The target is a RidA family protein from an unclassified Streptomyces: MASNPDQLHETPGYHHITVVEAGRTAYLAGQCPLDPDGSLVGSGSLDAQIDQVAANALAALTAVGAQPQHVVRSVIYVCSDDTDVLGAAWRRLTGSVIGPAFTTASTLLGVTQLGFGGQLVEVDLTASLPE

The starting design is an 81-residue minibinder: DEIEYAKKLYEEVKDYVPDDFKDKEVLNIQATEHFVIVKYSGGYLVIFWLKNGKVKYVDAFSFDENGYLIERLRLNPDKQQ

Modelled complex:
Amino acid sequence: MASNPDQLHETPGYHHITVVEAGRTAYLAGQCPLDPDGSLVGSGSLDAQIDQVAANALAALTAVGAQPQHVVRSVIYVCSDDTDVLGAAWRRLTGSVIGPAFTTASTLLGVTQLGFGGQLVEVDLTASLPE
Amino acid sequence: DEIEYAKKLYEEVKDYVPDDFKDKEVLNIQATEHFVIVKYSGGYLVIFWLKNGKVKYVDAFSFDENGYLIERLRLNPDKQQ
């Protein structure tokens, strides 16, 4: 159950608190903008990389029987020190094929570097699996 | 227009869809030059992975009426020829 207590600020789509009942939890590895063969997609393009990460995340969630609305925790890493770029990344992810994943507890970070050469974005998801 | 682009790409890849999906209504298409994602009626989802404008892999998923995953399948059209 996702909630925003009255004592905390308004949030743009995510929730401050997500409570999960006992059950099976899927921890996804951070999803990267690689195609199925492991090649970087969208070199130099944050938007193209976000779209690929969203598609990869959808495939991973679906493979374990989850949907984006089953995500209970997300962390978004963006290679940028510009909050306008981070905000644009947030809006593109919330409008993507996995948009519902970002309605629960979420963290958005700017970072200096990610693990693959040319990688500009990574999304780490945790899902509570339906019974 | 992104909607017309997605429909155009779907027309190019739809023959790769498994036969069981051919009578299903297309509910949603989202596409880039690297993938086409199609939701079908009846709890079906297909991802067409594109490389160099060609379908490299097809991932197909089906769900029961309660939303539980029944089947997942990967096809590689190039390796089946």

The site centres on a helical stretch of the target, where Ala55, Leu58, Ala59, Thr62 and Ala63 offer a largely nonpolar surface, with Asp51 toward one end. Neighbouring target loops contribute Pro36, Val41, Val97 and the acidic pair Asp35 and Asp37. The binder meets this surface mainly with its beta strands, and every mutation below is in the binder. All structures and binding effects here come from computation, and none is an experimental measurement.

## Mutant 1: position 37

What does Ile37Lys do to a strand position that rests against the target's Ala55, Leu58 and Val97? It brings a large predicted loss. The binder can no longer be placed reliably, probably because burying a charge among nonpolar side chains is costly.

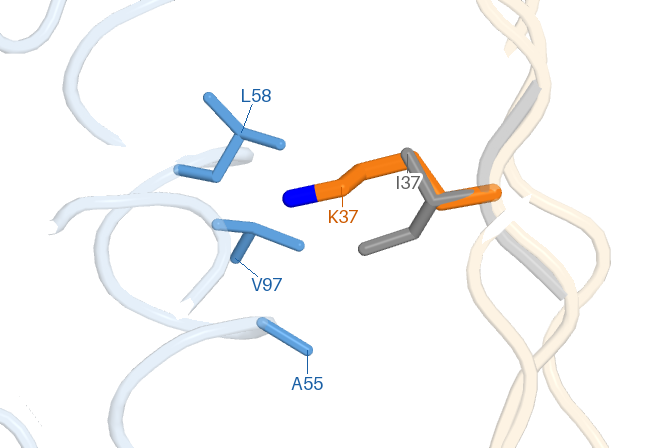
Ile37Lys laid onto the earlier pose, with the old side chain gray, the new one orange, and target Ala55, Leu58 and Val97 blue. Throughout, dashed lines are the polar contacts of just the one model drawn; only those that persist from model to model count as bonds in the text.

## Mutant 2: four contact positions

How does Phe35Met + Ile37Leu + Leu69His + Arg72Leu fare? Phe35 touches target Asp51 and Ala55 next to Ile37's patch, Leu69 meets target Gly65, and Arg72 hydrogen-bonds to the backbone of target Ala63.

Predicted binding is far weaker, with no dependable arrangement of the complex. Shape may matter even where side chains stay nonpolar, but the four effects cannot be separated.

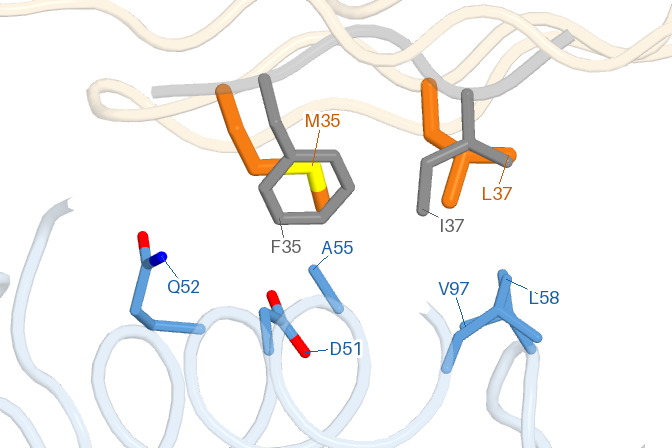
Phe35Met and Ile37Leu with target Asp51, Ala55, Leu58 and Val97.

## Mutant 3: two aromatic residues

What about Tyr16Leu + Trp49Tyr? Tyr16 has no lasting target contact, while Trp49 lies against target Pro36, Ala55 and Asn56.

The pair is predicted to diminish binding, and the binder's placement becomes uncertain. Tyrosine may cover too little of that surface, although the change in the binder's helix could also contribute.

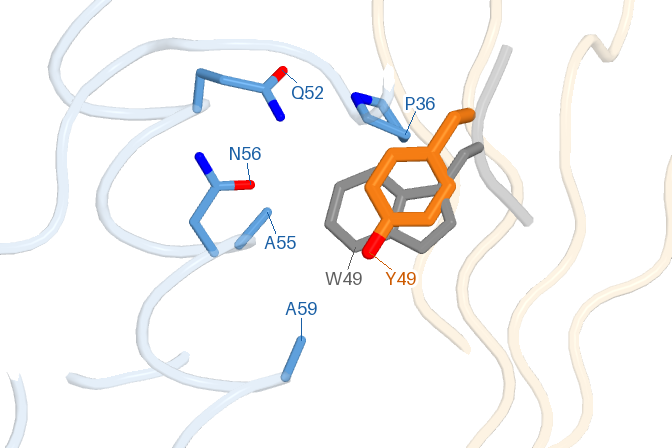
Trp49Tyr beside target Pro36, Ala55 and Asn56.

## Mutant 4: position 35

What happens when Phe35Trp enlarges the ring over target Asp51 and Ala55? The predicted gain is large, and this becomes the current lead. Trp35 keeps both contacts, reaches target Val97 and hydrogen-bonds to the Asp51 backbone. Its broader ring and its NH donor, which phenylalanine lacks, probably account for the gain.

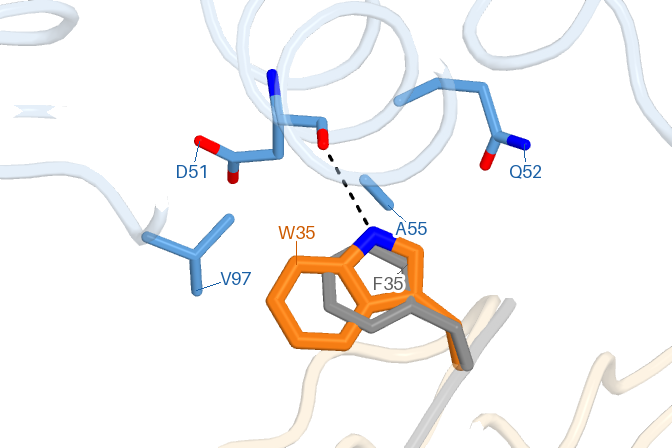
Phe35Trp among target Asp51, Gln52, Ala55 and Val97.

## Mutant 5: two loops

How does the current lead respond to His34Tyr + Tyr68Lys? His34 touches target Val41, and Tyr68 leans on target Glu131, hydrogen-bonding to its backbone.

Predicted binding is stronger, so both mutations carry forward. Tyr34 stays on Val41, while Lys68 has no persistent partner. The larger ring may cover the valine better, but neither mutation is tested alone.

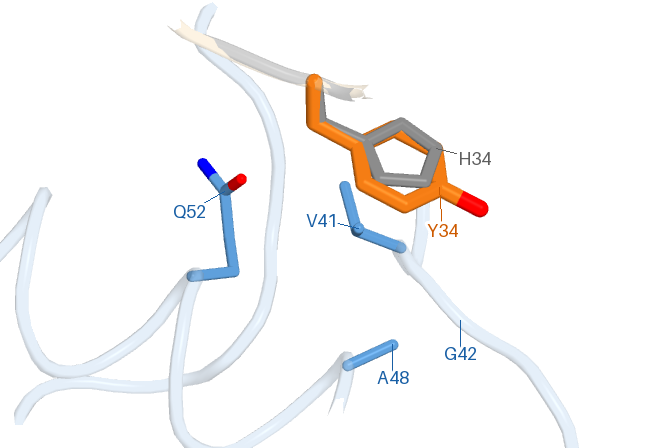
His34Tyr near target Val41, Gly42, Ala48 and Gln52.

## Mutant 6: positions 30 and 33

What comes of Gln30Tyr + Glu33Asp? Gln30 sits against target Val97, and Glu33 makes no regular contact.

This mutant is inferior by the score. Tyr30 still meets Val97 and Asp33 stays unengaged, but binder Leu45 loses target Leu58 and Thr62. That suggests a shift in how the sheet sits on the helix.

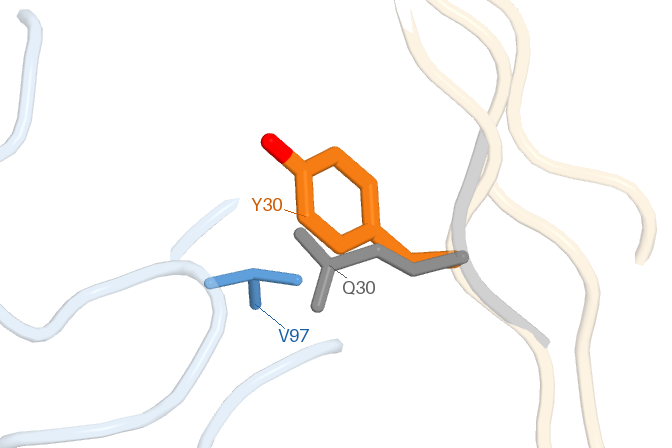
Gln30Tyr next to target Val97.

## Mutant 7: four basic residues

What follows from Lys39Arg + Lys56Leu + Arg72Phe + Arg74Glu? Lys39 has no stable contact, Lys56 and Arg74 graze target Asp37 and Pro36 respectively, and Arg72 bonds to the backbone of target Ala63.

The set is predicted to diminish binding sharply. Leu56 settles on target Pro36 and Asp37, Arg39 brushes target Leu58 and Val97, and Trp49 adds target Ala59. However, positions 72 and 74 disengage and Leu45 loses Leu58. The missing hydrogen bond and reduced positive charge against an acidic target may outweigh the additions.

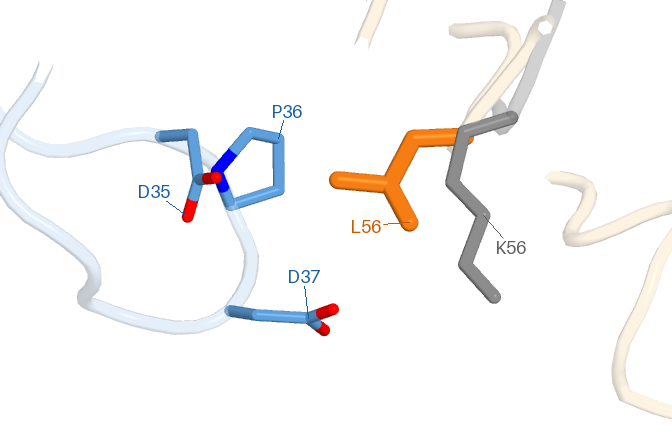
Lys56Leu alongside target Asp35, Pro36 and Asp37.

## Mutant 8: two strands and the tail

Where does Gln30Phe + Trp35Phe + Pro77Ala + Gln80Leu land? Gln30 and Trp35 share target Val97, Trp35 also holds target Asp51 and Ala55, and the tail residues lack steady partners.

Predicted binding is essentially unchanged, and the current lead stays. Phe35 gives up the hydrogen bond and Val97, while Phe30 touches that valine. Another mutation, perhaps Gln30Phe, may offset the missing tryptophan.

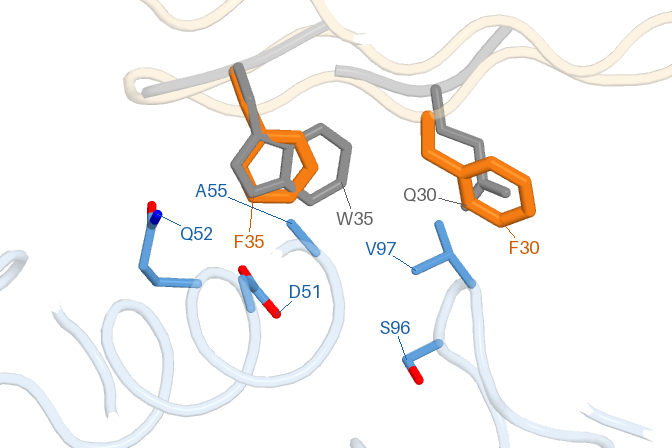
Trp35Phe and Gln30Phe with target Asp51, Ala55 and Val97.

## Mutant 9: helix and sheet

What is the effect of Tyr5Lys + Trp35Phe + Lys56Arg + Arg72Ala? Tyr5 has no regular contact and Lys56 skims target Asp37, while Trp35 and Arg72 bond to the target backbone at Asp51 and Ala63.

The result is a predicted loss. Arg56 forms a salt bridge with Asp37 and Lys5 stays unengaged, but both backbone hydrogen bonds disappear, along with position 35's reach to target Val97. Those losses plausibly exceed what the bridge supplies.

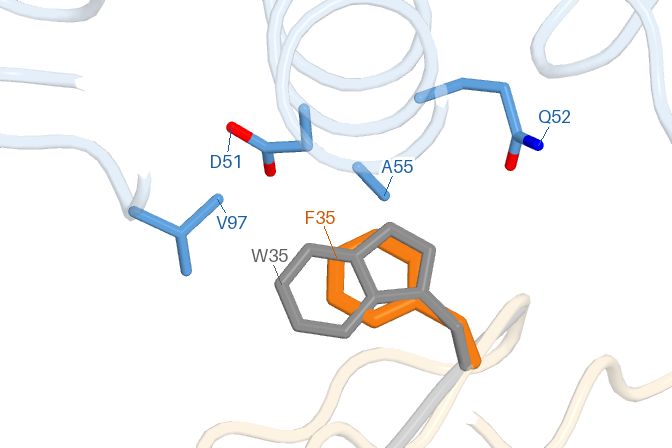
Trp35Phe facing target Asp51, Gln52, Ala55 and Val97.

## Mutant 10: the second and third strands

What does Trp35Arg + Leu45Ser + Trp49Asn + Lys51His do? The first three positions cover the target helix from Asp51 to Thr62, and Lys51 forms a salt bridge with target Asp35.

Predicted binding is much weaker, and no convincing complex emerges. Making three hydrophobic side chains polar probably strips away the core of the interface.

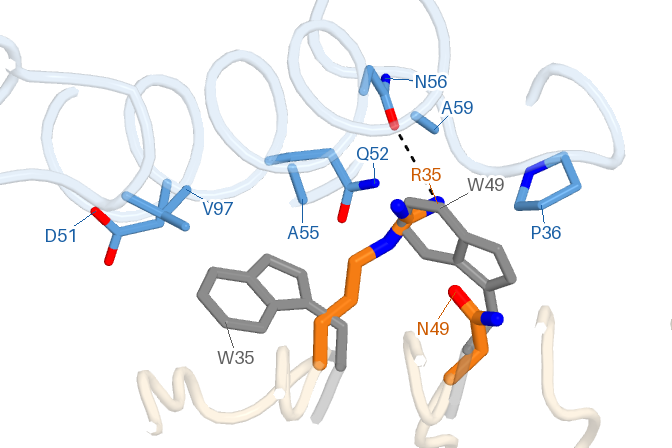
Trp35Arg and Trp49Asn with target Pro36, Asp51, Ala55, Asn56 and Val97.

## Mutant 11: position 30 alone

How does Gln30Tyr behave by itself, replacing the glutamine on target Val97? It is predicted to diminish binding. Tyr30 keeps that contact, but binder Leu45 leaves target Leu58 and Thr62, and Trp49 leaves target Asn56. Since mutant 8 tolerates phenylalanine here, the trouble may lie in tyrosine's hydroxyl, or in fitting a ring beside Trp35, which that mutant lacks.

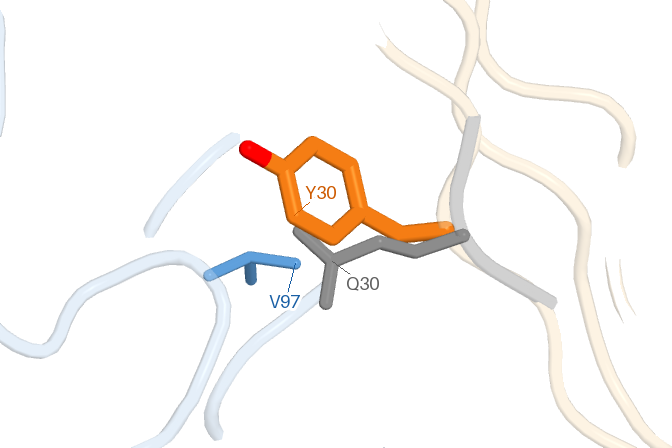
Gln30Tyr and the target's Val97.

## Mutant 12: position 39

Does Lys39Met matter, given that the lysine has no consistent target contact? It does, and predicted binding is weaker. Met39 finds no partner either, yet the same Leu45 and Trp49 contacts vanish as in mutant 11. The local contacts do not explain why.

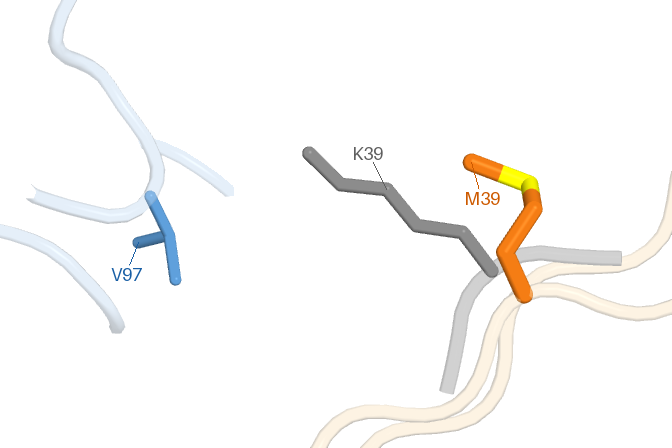
Lys39Met shown with target Val97.

## Mutant 13: across three strands

What happens with Ile37Met + Trp49Met + Lys51Tyr + Lys56Leu? Ile37 and Trp49 both meet target Ala55 and its surroundings, Lys51 pairs with target Asp35, and Lys56 just reaches target Asp37.

This mutant is far inferior by the score, and its position on the target is unresolved. Flexible methionines may fit less snugly, and removing both lysines probably weakens attraction to the acidic loop.

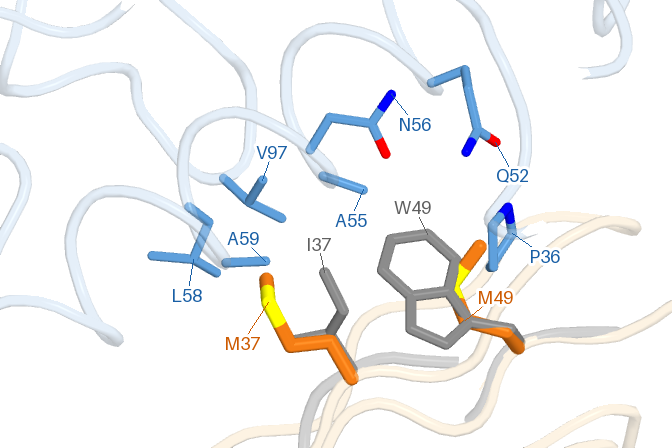
Trp49Met and Ile37Met laid onto the earlier pose, with target Pro36, Ala55, Asn56, Leu58 and Val97.

## Mutant 14: four scattered positions

How does Val17Ala + Asn28Lys + Lys56Arg + Lys79Leu compare? Lys56 lightly touches target Asp37, and the other three have no sustained contact.

The combination is predicted to boost binding and becomes the current lead. Arg56 makes a salt bridge with Asp37, while the others remain unengaged. Arginine's longer reach is a plausible explanation, though it is never isolated, and the same bridge accompanies a predicted loss in mutant 9.

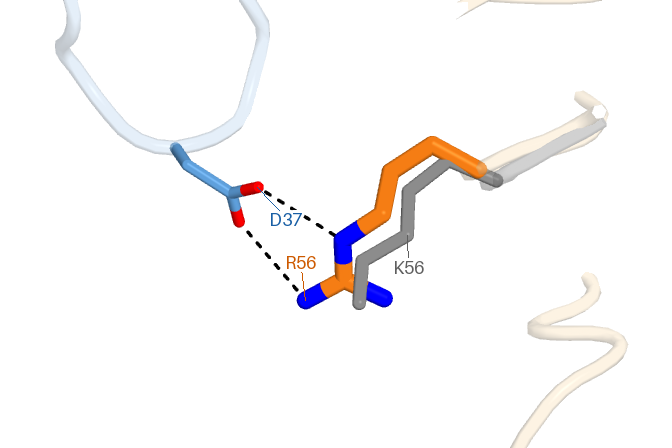
Lys56Arg opposite target Asp37.

## Mutant 15: leucine at 61

What does Phe61Leu do where the ring lies across target Thr62 and Ala63? It produces a large predicted loss. Leu61 retains only Thr62, and binder Leu45 slips off target Leu58. A flat ring seems to suit this shallow surface better than a branched side chain.

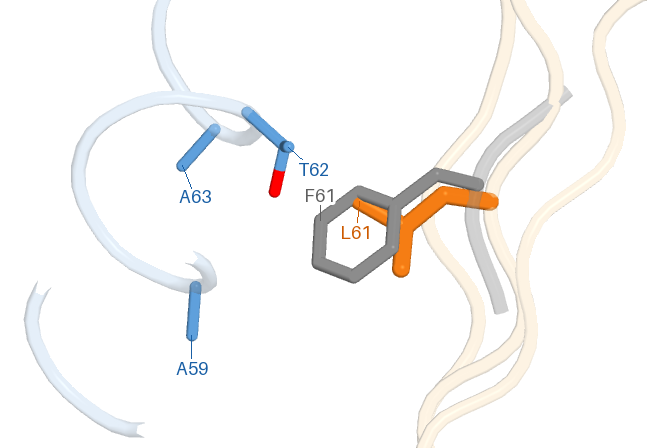
Phe61Leu beside target Ala59, Thr62 and Ala63.

## Mutant 16: three rings and an arginine

What about Trp35Thr + Trp49Asn + Phe61Gln + Arg72Glu? The three rings line the target helix from Asp51 to Ala63, where Arg72 also makes contact.

Predicted binding is far weaker, with no trustworthy placement of the binder. Smaller polar side chains probably cannot replace the aromatic cover over the target's alanines.

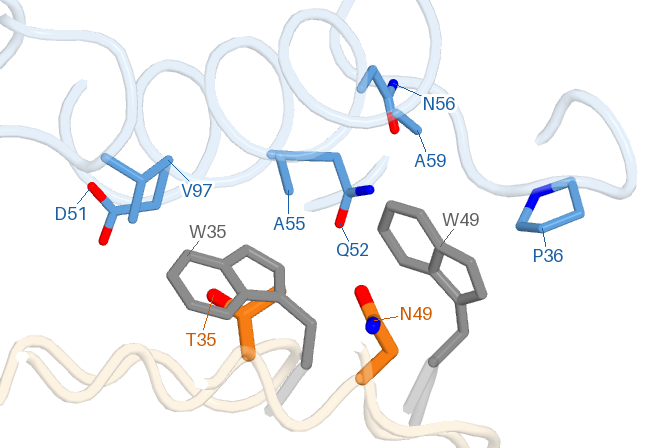
Trp35Thr and Trp49Asn among target Pro36, Asp51, Ala55, Asn56 and Val97.

## Mutant 17: alanine at 61

How does Phe61Ala fare, replacing the ring on target Thr62 and Ala63 with a minimal side chain? It gives a predicted loss, though a smaller one than leucine does.

Ala61 only grazes Thr62. Binder Leu45 loses Thr62, Leu69 loses Ala63, and Tyr57 drops its hydrogen bond to target Asp37. Meanwhile, binder Ile47, Trp49 and Phe63 gain target Leu58, Ala59 and Gln67 respectively. Alanine may leave room for a partly compensating rearrangement that leucine does not.

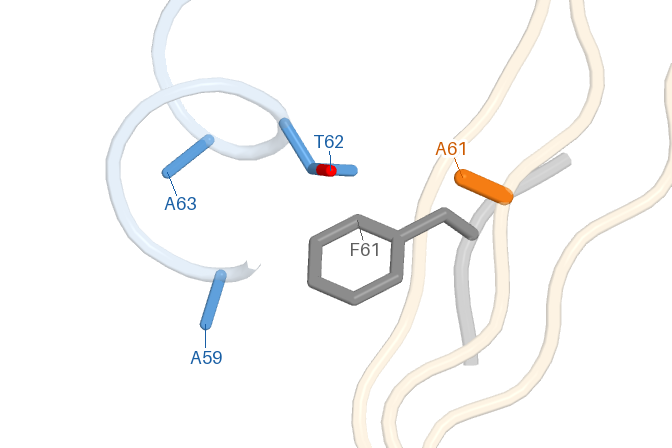
Phe61Ala near target Ala59, Thr62 and Ala63.

## What this target wants

The best design by prediction is mutant 14: DEIEYAKKLYEEVKDYAPDDFKDKEVLKIQATEYWVIVKYSGGYLVIFWLKNGKVRYVDAFSFDENGKLIERLRLNPDLQQ

It carries Val17Ala + Asn28Lys + His34Tyr + Phe35Trp + Lys56Arg + Tyr68Lys + Lys79Leu. Its interface is modelled with confidence, and its predicted binding is far stronger than the starting design's.

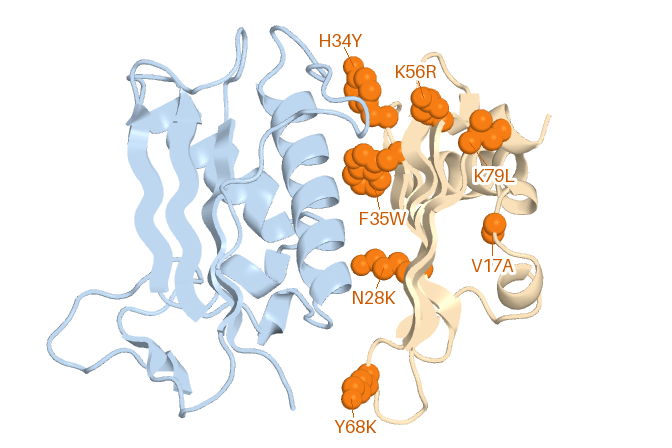
The final complex, with the target pale blue, the binder pale orange and side chains that differ from the start as orange spheres.

The predictions favor a hydrophobic sheet over the target's alanine-rich helix. The clearest evidence supports tryptophan at binder position 35 for broad contact and a backbone hydrogen bond, nonpolar isoleucine at 37, and phenylalanine at 61. Leu45, Ile47 and Trp49 complete that face, and every mutant that replaces Trp49 shows a predicted loss, although always alongside other mutations.

At the rim, the predictions favor Tyr34 against target Val41, with Lys51, Arg56 and Tyr57 offering positive charge and a hydrogen bond to the target's Asp35 to Asp37 loop. They also favor keeping Arg72 by target Ala63. These preferences rest on contacts and combined mutations, so they are less certain.

The changes to avoid are charged or small polar residues in the hydrophobic centre, a smaller side chain at 61, tyrosine at 30 alongside Trp35, and methionine at 39. Several predicted losses also loosen Leu45 from the target helix without mutating it, so each substitution is best judged across the whole interface.